# Reading a nanobody interface on a HEPN domain protein

The target is a bacterial HEPN domain-containing protein. Its binding site combines helical surfaces with loops, one of them rich in hydrophobic side chains. All structures here are computed, and effects on binding are inferred from them rather than measured.

Target sequence: MPDKKESLYPTDWIKKAKQDLDRVRRRLEDSDFEDGAFHLQQALEKYLKAYLLSKGWKLKRIHDLEELLDESIKHNPKFERFRKTCQKATGYYLIDRYPFITESPSLKEIQSALREGEKIARFILKEMGI

Starting nanobody: QVQLVESGGGVVQAGGSLRLSCAASGSFSDSYIVAWYRQAPGNVRRLVAAIRLSDGRTNYEDSVRGRFTISRDNAENTVSLQMNSLKPEDTAIYYCNVFLLQNGVPTRISSWGQGTQVTVSS

Computed backbone of the complex, before any changes:
């Protein structure tokens, strides 16, 4: 039986990831670049977890995109091309964790990261046959 | 990428103290954030403490606030984690990591090292 706290179905994670991508776009329209960055990290985290769950990975509460990427590379080495994007987007999660960071990412920064994140999303969907 | 070596772990009785050290392959830059993480058995690595080297500002997770102190040692070219009033739940492998802070975004520029084991017995 599935864990009642968090879904084990990869498609549930894909649905949530797509919702987070939509939130990024809305936050950029509202000039809320910190929240846009956060939701981009959340989207990529969920896409990577969906992929890993589809490969039999045991669900873990990991927010570090590079760690999720390393697990994904064990299944398909082509994931390596997304390393820089995962390194940067992990930082978007950490902005809230470090209260001494008071600067915000720029619109240009988040737009670029969103374009790269969409490539990761498309790659994962293709690898999952959907 | 910055290479890091963690040291100073060991076995200690509850209530005891340990001082962990994080050494870098080069000098620590003022542009860095240095963070300590820990990973208990069966769990993921979790942030414990962080220091921004440009001005020495720190942040701690609630479970360690008031017991742990992160600090920079310029003479030794290290970042240390002083751990006092240790509890069995502090048992974990401790890791340090380095982030470069640019334009409000901390980007990891180190890889995970082997870590240093801390075991607190009751």
């Amino acid at each position: 039986m599935p864990d009642k706290k968090e879904s084990l179905y990869p498609t549930d994670w894909i649905k949530k990831a797509k919702q987070d991508l939509d939130r990024v776009r809305r936050r950029l329209e509202d000039s809320d670049f910190e929240d846009g960055a956060f939701h981009l990290q959340q989207a990529l985290e969920k896409y990577l977890k969906a992929y890993l769950l589809s490969k039999g990975w045991k669900l873990k509460r990991i927010h570090d995109l590079e760690e999720l990427l390393d697990e994904s590379i064990k299944h398909n080495p082509k994931f390596e091309r997304f390393r820089k994007t995962c390194q940067k987007a992990t930082g978007y999660y950490l902005i809230d964790r470090y209260p001494f960071i008071t600067e915000s990412p720029s619109l240009k920064e988040i737009q670029s990261a969103l374009r790269e994140g969409e490539k990761i999303a498309r790659f994962i969907l293709k690898e999952m046959g959907i | 990428q910055v290479q890091l070596v963690e040291s100073g772990g060991g076995v200690v009785q509850a209530g005891g103290s340990l001082r962990l050290s994080c050494a870098a392959s080069g000098s620590f830059s003022d542009s860095y954030i240095v963070a300590w993480y820990r990973q208990a058995p069966g769990n993921v690595r979790r942030l414990v403490a962080a220091i921004r080297l440009s001005d020495g500002r720190t942040n701690y997770e609630d479970s360690v606030r008031g017991r742990f102190t992160i600090s920079r040692d310029n003479a030794e070219n290290t970042v240390s984690l002083q751990m006092n009033s240790l509890k069995p739940e502090d048992t974990a492998i401790y890791y340090c990591n380095v982030f470069l802070l640019q334009n409000g975004v901390p980007t990891r520029i180190s890889s995970w090292g082997q870590g240093t084991q801390v075991t607190v017995s009751s």

Numbering runs sequentially along each chain, not by an antibody scheme. Replacements are always in the binder, and target residues are identified as such. Each variant is built on the running best, initially the starting nanobody.

## 1. Thr58→Ser

Q: Thr58 in CDR2 grazes target Phe100. If Thr58→Ser were made, would predicted binding suffer?

A: No, it would hold steady, so the running best stays. Serine makes the same faint contact, suggesting that threonine's methyl group contributes little.

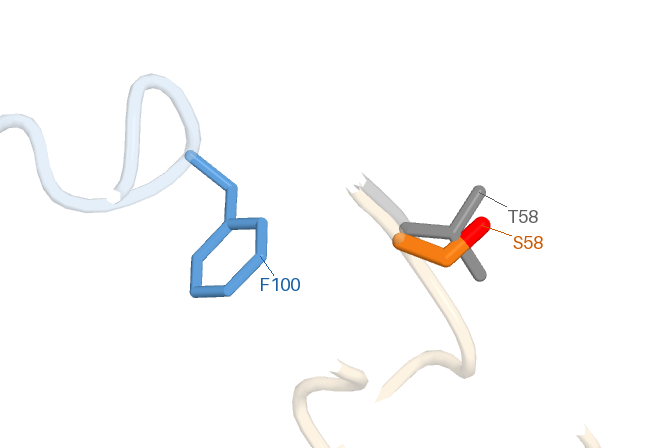
Thr58→Ser beside target Phe100, with the old side chain gray, the new one orange and target residues blue. Here and below, any dashes link polar atoms that lie close in one sampled model; a bond that most other predictions lack is treated as absent in the text.

## 2. Asn103→Thr and Val105→Thr

Q: In CDR3, Asn103 brushes target Glu103, Ser104 and Pro105, while Val105 rests against target Tyr92 and Pro105. Assume both become threonine. Is binding predicted to drop?

A: Yes, it is, and the pair is discarded. Thr103 stays peripheral. Thr105 keeps target Tyr92 and hydrogen-bonds to target Glu109, but loses target Pro105. That hydrophobic patch may prefer valine, though neither replacement is isolated.

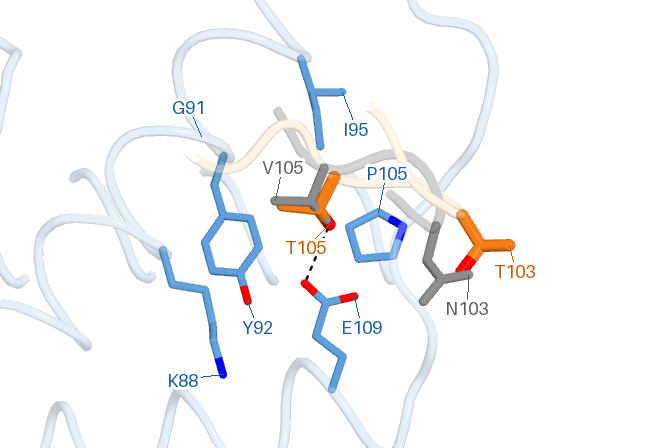
Val105→Thr and Asn103→Thr with target Tyr92, Pro105, Glu109 and nearby residues.

## 3. Ala35→Arg, Arg57→His and Gly104→Phe

Q: Ala35 in CDR1 grazes target Tyr98, Arg57 in CDR2 lies against target Phe100, and Gly104 in CDR3 skims target Ile95, Ile101 and Glu103. Would this variant be expected to outcompete the running best?

A: No, it would plausibly lose by a wide margin, and it is dropped. The model cannot place it reliably. Large side chains replacing alanine and glycine may crowd the interface, but no contacts are available to confirm this.

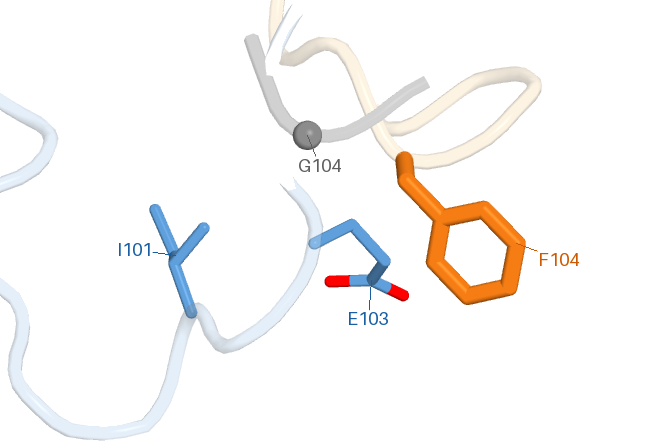
Gly104→Phe laid onto the earlier design's pose, near target Ile101 and Glu103.

## 4. Asn59→Phe

Q: Asn59 in CDR2 hydrogen-bonds to the backbone of target Arg97 and contacts target Pro99 and Phe100. Does Asn59→Phe make the modelled binder less effective?

A: No, it is about equally effective, and the running best stands. The ring keeps target Pro99 and Phe100 but cannot make the hydrogen bond. Hydrophobic packing perhaps offsets that loss.

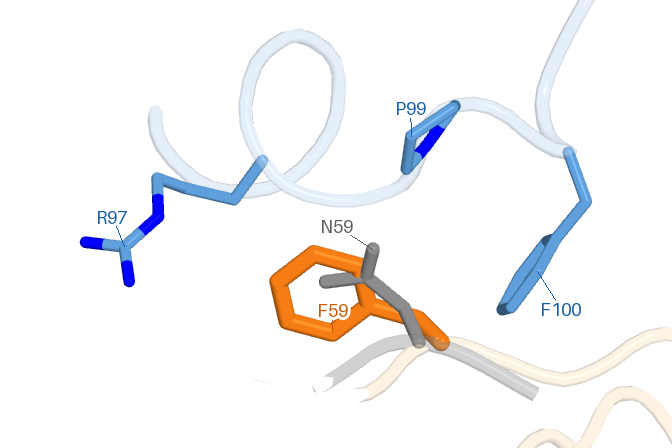
Asn59→Phe beside target Arg97, Pro99 and Phe100.

## 5. Ser54→Ala and Thr58→Ser

Q: In CDR2, Ser54 has no consistent target contact and Thr58 only brushes target Phe100. With both replaced, is the variant predicted to hold on as well as before?

A: Yes, about as well, so neither is adopted. Both new residues remain on the margins, which probably explains the indifference.

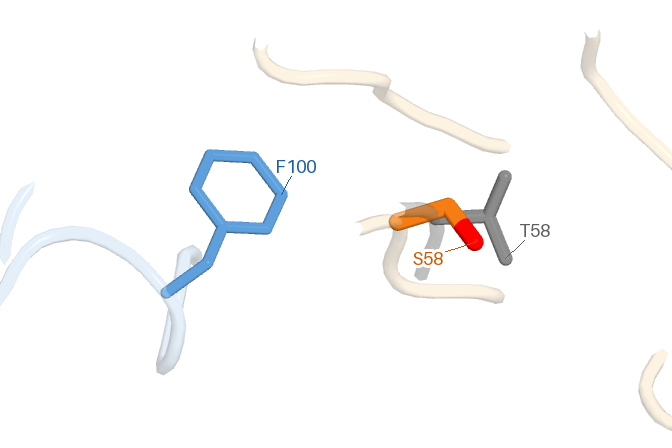
Thr58→Ser next to target Phe100.

## 6. Ala35→Gln and Asn59→Phe

Q: Ala35 just reaches target Tyr98, while Asn59 meets the target's Arg97 backbone, Pro99 and Phe100. If both replacements were made, would predicted binding suffer?

A: No, it would improve, and this becomes the running best. Gln35 hydrogen-bonds to target Tyr98, and Phe59 settles against target Tyr98 and Pro99. Binder Leu47 and Phe99 also gain contacts. Since Asn59→Phe alone is neutral, glutamine probably supplies the gain, possibly in partnership with the ring.

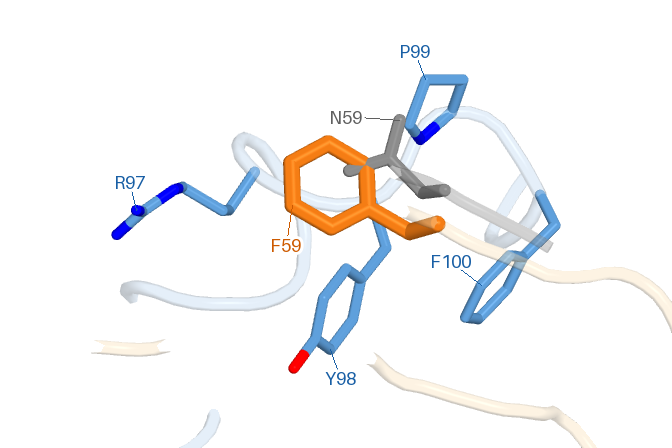
Asn59→Phe with target Arg97, Tyr98, Pro99 and Phe100.

## 7. Leu101→Arg

Q: Leu101 in CDR3 nestles against target Ile101. Assume Leu101→Arg is introduced. Is binding predicted to drop?

A: Yes, sharply, so leucine stays. No dependable pose emerges. A long, charged side chain likely suits this hydrophobic contact poorly.

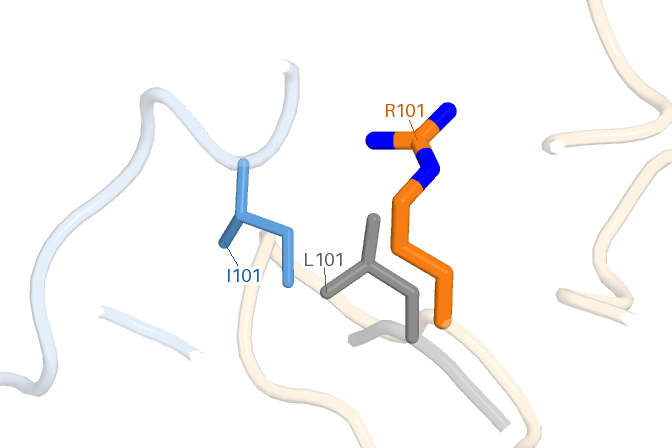
Leu101→Arg beside target Ile101.

## 8. Arg57→Val, Phe99→Met and Gly104→Lys

Q: Arg57 contacts target Phe100, Phe99 in CDR3 covers target Thr90, Gly91 and Leu94, and Gly104 skims target Ile95, Ile101 and Glu103. Would this variant be expected to outcompete the running best?

A: No, it would plausibly lose, and it is set aside. Val57 keeps its contact and Lys104 forms a salt bridge with target Glu103, but Met99 retains only target Leu94. Losing the broad ring may outweigh the new charge pair, though the effects cannot be separated.

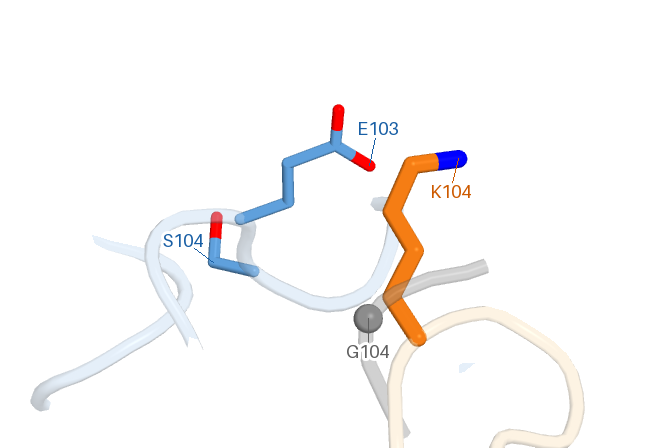
Gly104→Lys near target Glu103 and Ser104.

## 9. Phe59→Tyr

Q: Phe59 lies against target Tyr98 and Pro99. Does Phe59→Tyr make the modelled binder less effective?

A: No, it is about equally effective, and phenylalanine stays. Tyrosine keeps the same partners, so its hydroxyl apparently adds little.

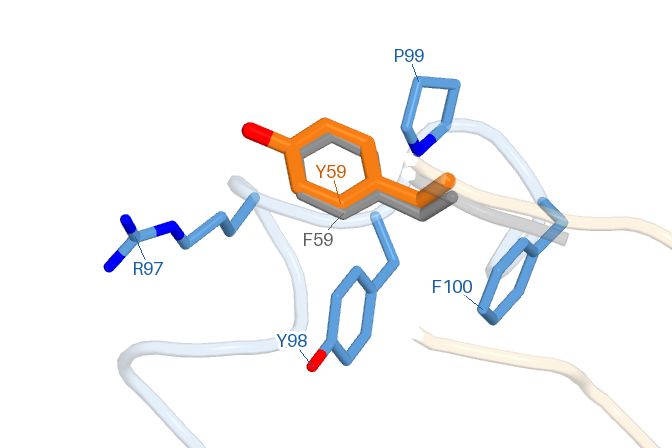
Phe59→Tyr alongside target residues Arg97 to Phe100.

## 10. Arg52→Val and Arg108→His

Q: Arg52 in CDR2 contacts target Phe100 and hydrogen-bonds to its backbone. Arg108 in CDR3 forms salt bridges with target Asp64 and Glu66 and a backbone hydrogen bond with target Gln87. With both replaced, is the variant predicted to hold on as well as before?

A: No, far less well, and it is discarded. Val52 merely grazes target Phe100, and His108 target Leu94. The Gln35 hydrogen bond and framework Arg45's salt bridge to target Glu67 also vanish. Shorter, largely uncharged side chains probably cannot replace these polar anchors, though their shares of the loss are unknown.

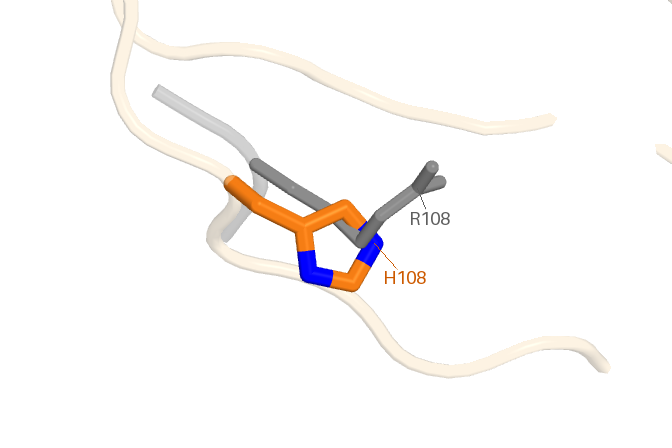
Arg108→His with the old binder laid onto the new pose, where no target residue is close enough to draw.

## 11. Arg108→Lys

Q: Arg108 pairs with target Asp64 and Glu66 and lies along target Gln87. If Arg108→Lys were made, would predicted binding suffer?

A: No, it would improve, giving a new running best. Lysine preserves the salt bridges and backbone hydrogen bond while also packing against both acidic residues. Its slimmer tip may fit the same charge more snugly.

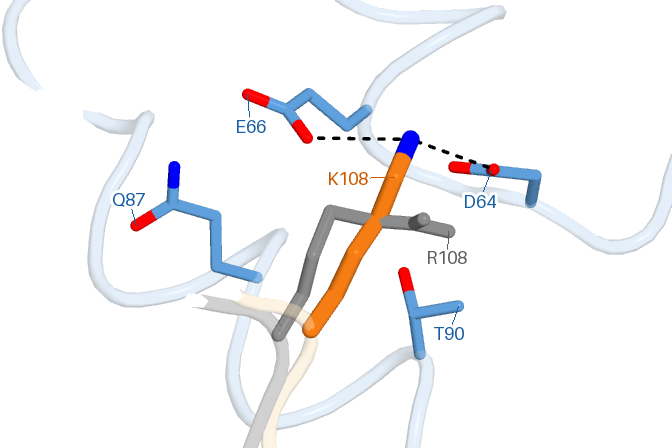
Arg108→Lys with target Asp64, Glu66, Gln87 and Thr90.

## 12. Phe59→Leu, Phe99→Tyr and Pro106→Asn

Q: Phe59 contacts target Tyr98 and Pro99, and Phe99 covers target Thr90, Gly91 and Leu94. Pro106 in CDR3 sits against target Gly91, Ile95 and Ile101. Assume all three replacements are introduced. Is binding predicted to drop?

A: Yes, steeply, and none is kept. The pose is too uncertain to show contacts. Trading rigid, nonpolar proline for asparagine could unsettle CDR3, but no single replacement can be blamed.

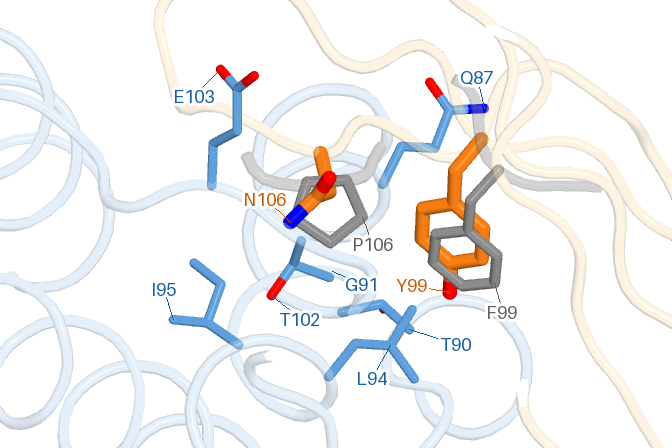
Pro106→Asn and Phe99→Tyr with target Thr90, Gly91, Leu94, Ile95 and nearby residues.

## 13. Gln35→Val and Thr58→Leu

Q: Gln35 hydrogen-bonds to target Tyr98, and Thr58 brushes target Phe100. Would this variant be expected to outcompete the running best?

A: No, it would plausibly lose, so it is dropped. Val35 has no stable target contact, Leu58 remains marginal, and binder Leu101 loses target Ile101. The missing hydrogen bond is the likelier cause, although it is not isolated.

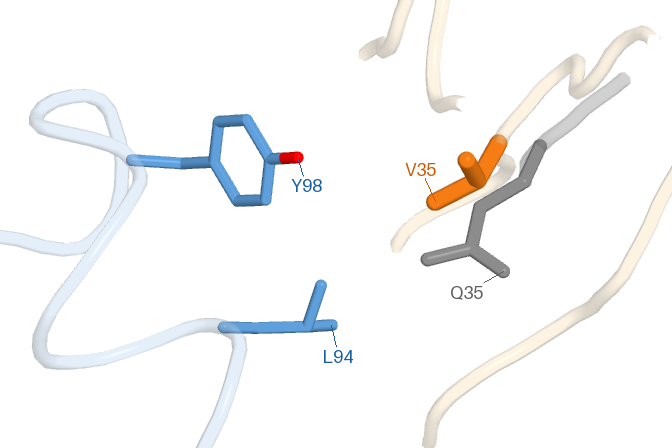
Gln35→Val near target Leu94 and Tyr98.

## 14. Thr107→Ile

Q: Thr107 in CDR3 rests on target Gln87 and Lys88. Does Thr107→Ile make the modelled binder less effective?

A: Yes, less effective, and threonine stays. Isoleucine keeps target Lys88 but loses Gln87. This polar surface may prefer a smaller, hydroxyl-bearing side chain.

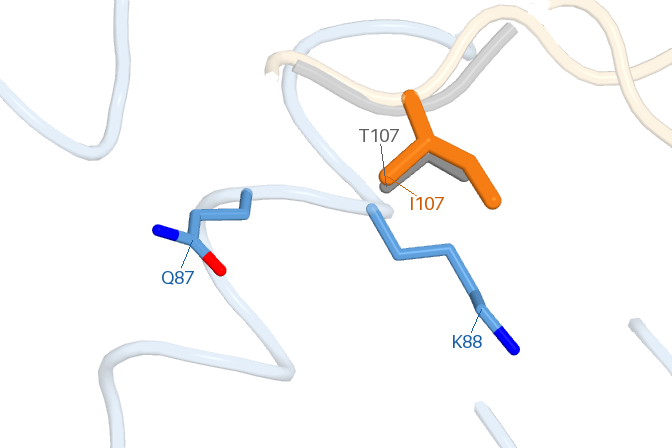
Thr107→Ile beside target Gln87 and Lys88.

## 15. Thr58→Met, Asn103→Ile and Val105→Arg

Q: Thr58 grazes target Phe100, Asn103 skims target Glu103 to Pro105, and Val105 contacts target Tyr92, Pro105 and Glu109. With all three replaced, is the variant predicted to hold on as well as before?

A: No, far less well, and it is set aside. The pose shifts. Met58 stays marginal and Ile103 gains packing, but Arg105 abandons valine's partners and only brushes target Lys88. Binder Arg45 loses its salt bridge, and binder Arg46 nears the like-charged target Arg61. A poor fit at 105 would agree with variant 2, without proving the cause.

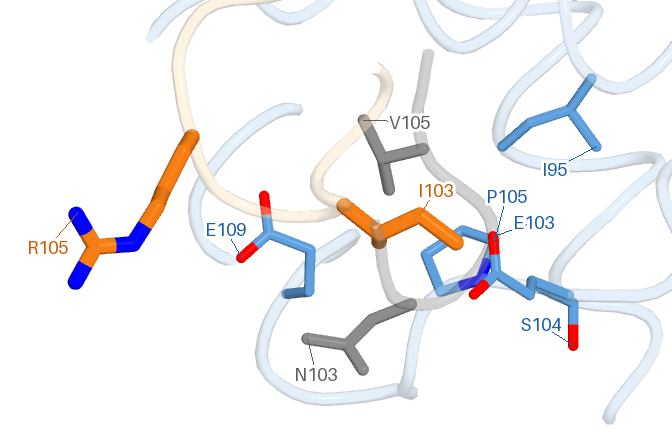
Asn103→Ile and Val105→Arg with the old binder laid onto the new pose, near target Ile95, Glu103, Ser104, Pro105 and Glu109.

## 16. Arg57→Ser, Phe99→Tyr and Asn103→Ala

Q: Arg57 contacts target Phe100, Phe99 covers target Thr90, Gly91 and Leu94, and Asn103 skims target Glu103 to Pro105. If these replacements were made, would predicted binding suffer?

A: No, it would improve, and all three enter the running best. Ser57 and Tyr99 keep the same partners, while Ala103 stays peripheral. Gln35 gains packing on target Tyr98, as does framework Val44 on target Lys60 and Ile62. The contacts do not reveal which replacement helps, but Tyr99 alone seems unlikely to explain variant 12.

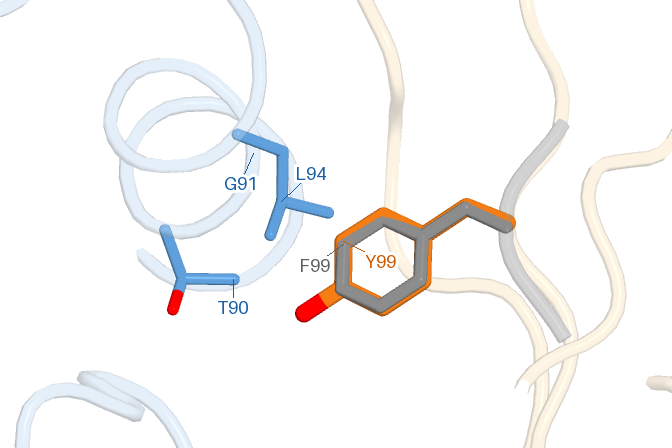
Phe99→Tyr against target Thr90, Gly91 and Leu94.

## 17. Pro106→Leu

Q: Pro106 sits against target Gly91 and Ile95. Assume Pro106→Leu is introduced. Is binding predicted to drop?

A: Yes, it is, and proline stays. Leucine additionally reaches target Leu94, Tyr98 and Ile101, but Gln35 and Val44 lose their recently gained packing. Proline's rigid shape may matter more than extra contact, which also fits variant 12.

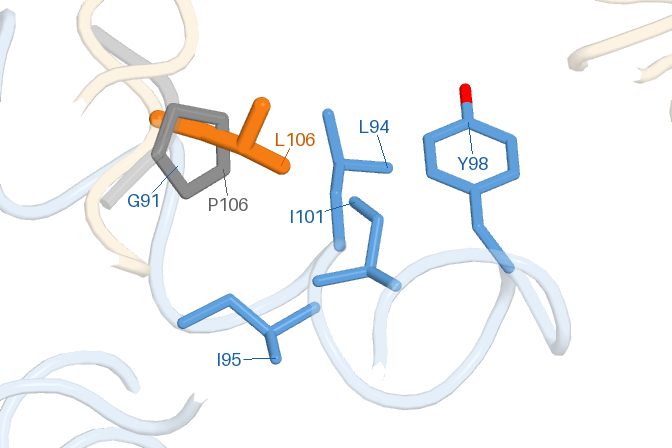
Pro106→Leu among target Gly91, Leu94, Ile95, Tyr98 and Ile101.

## What this target wants

The overall best is variant 16, carrying Ala35→Gln, Arg57→Ser, Asn59→Phe, Phe99→Tyr, Asn103→Ala and Arg108→Lys. Its modelled interface is confident, and it is predicted to bind far better than the starting nanobody.

Final sequence: QVQLVESGGGVVQAGGSLRLSCAASGSFSDSYIVQWYRQAPGNVRRLVAAIRLSDGSTFYEDSVRGRFTISRDNAENTVSLQMNSLKPEDTAIYYCNVYLLQAGVPTKISSWGQGTQVTVSS

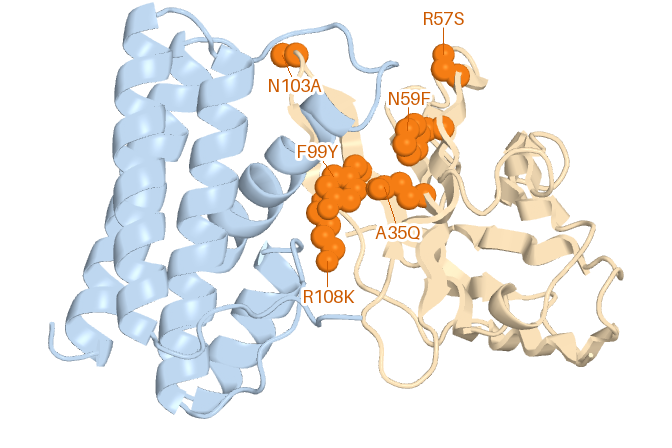
The whole final complex, with the target pale blue, the binder pale orange and side chains that differ from the start shown as orange spheres.

Around the target's Tyr98 to Ile101 loop, the predictions favor hydrophobic packing supported by hydrogen bonds. That means glutamine at binder position 35, arginine at 52 and leucine at 101, with either phenylalanine or tyrosine serving at 59.

Along the target helix from Gln87 to Ile95, they favor an aromatic ring at binder position 99, valine at 105, proline at 106 and threonine at 107. The acidic patch calls for positive charge, with Lys108 preferred over arginine at target Asp64 and Glu66, and binder Arg45 paired with target Glu67. Binder positions 54 and 58 tolerate small replacements without predicted gain.

The predictions discourage charge at binder position 101 and a hydrophobic replacement at 107. Less certainly, because the replacements come in groups, they discourage polar residues at 105 and removing the polar anchors at 35, 52 and 108. Extra contacts are no guarantee of better predicted binding when they disturb the fit elsewhere.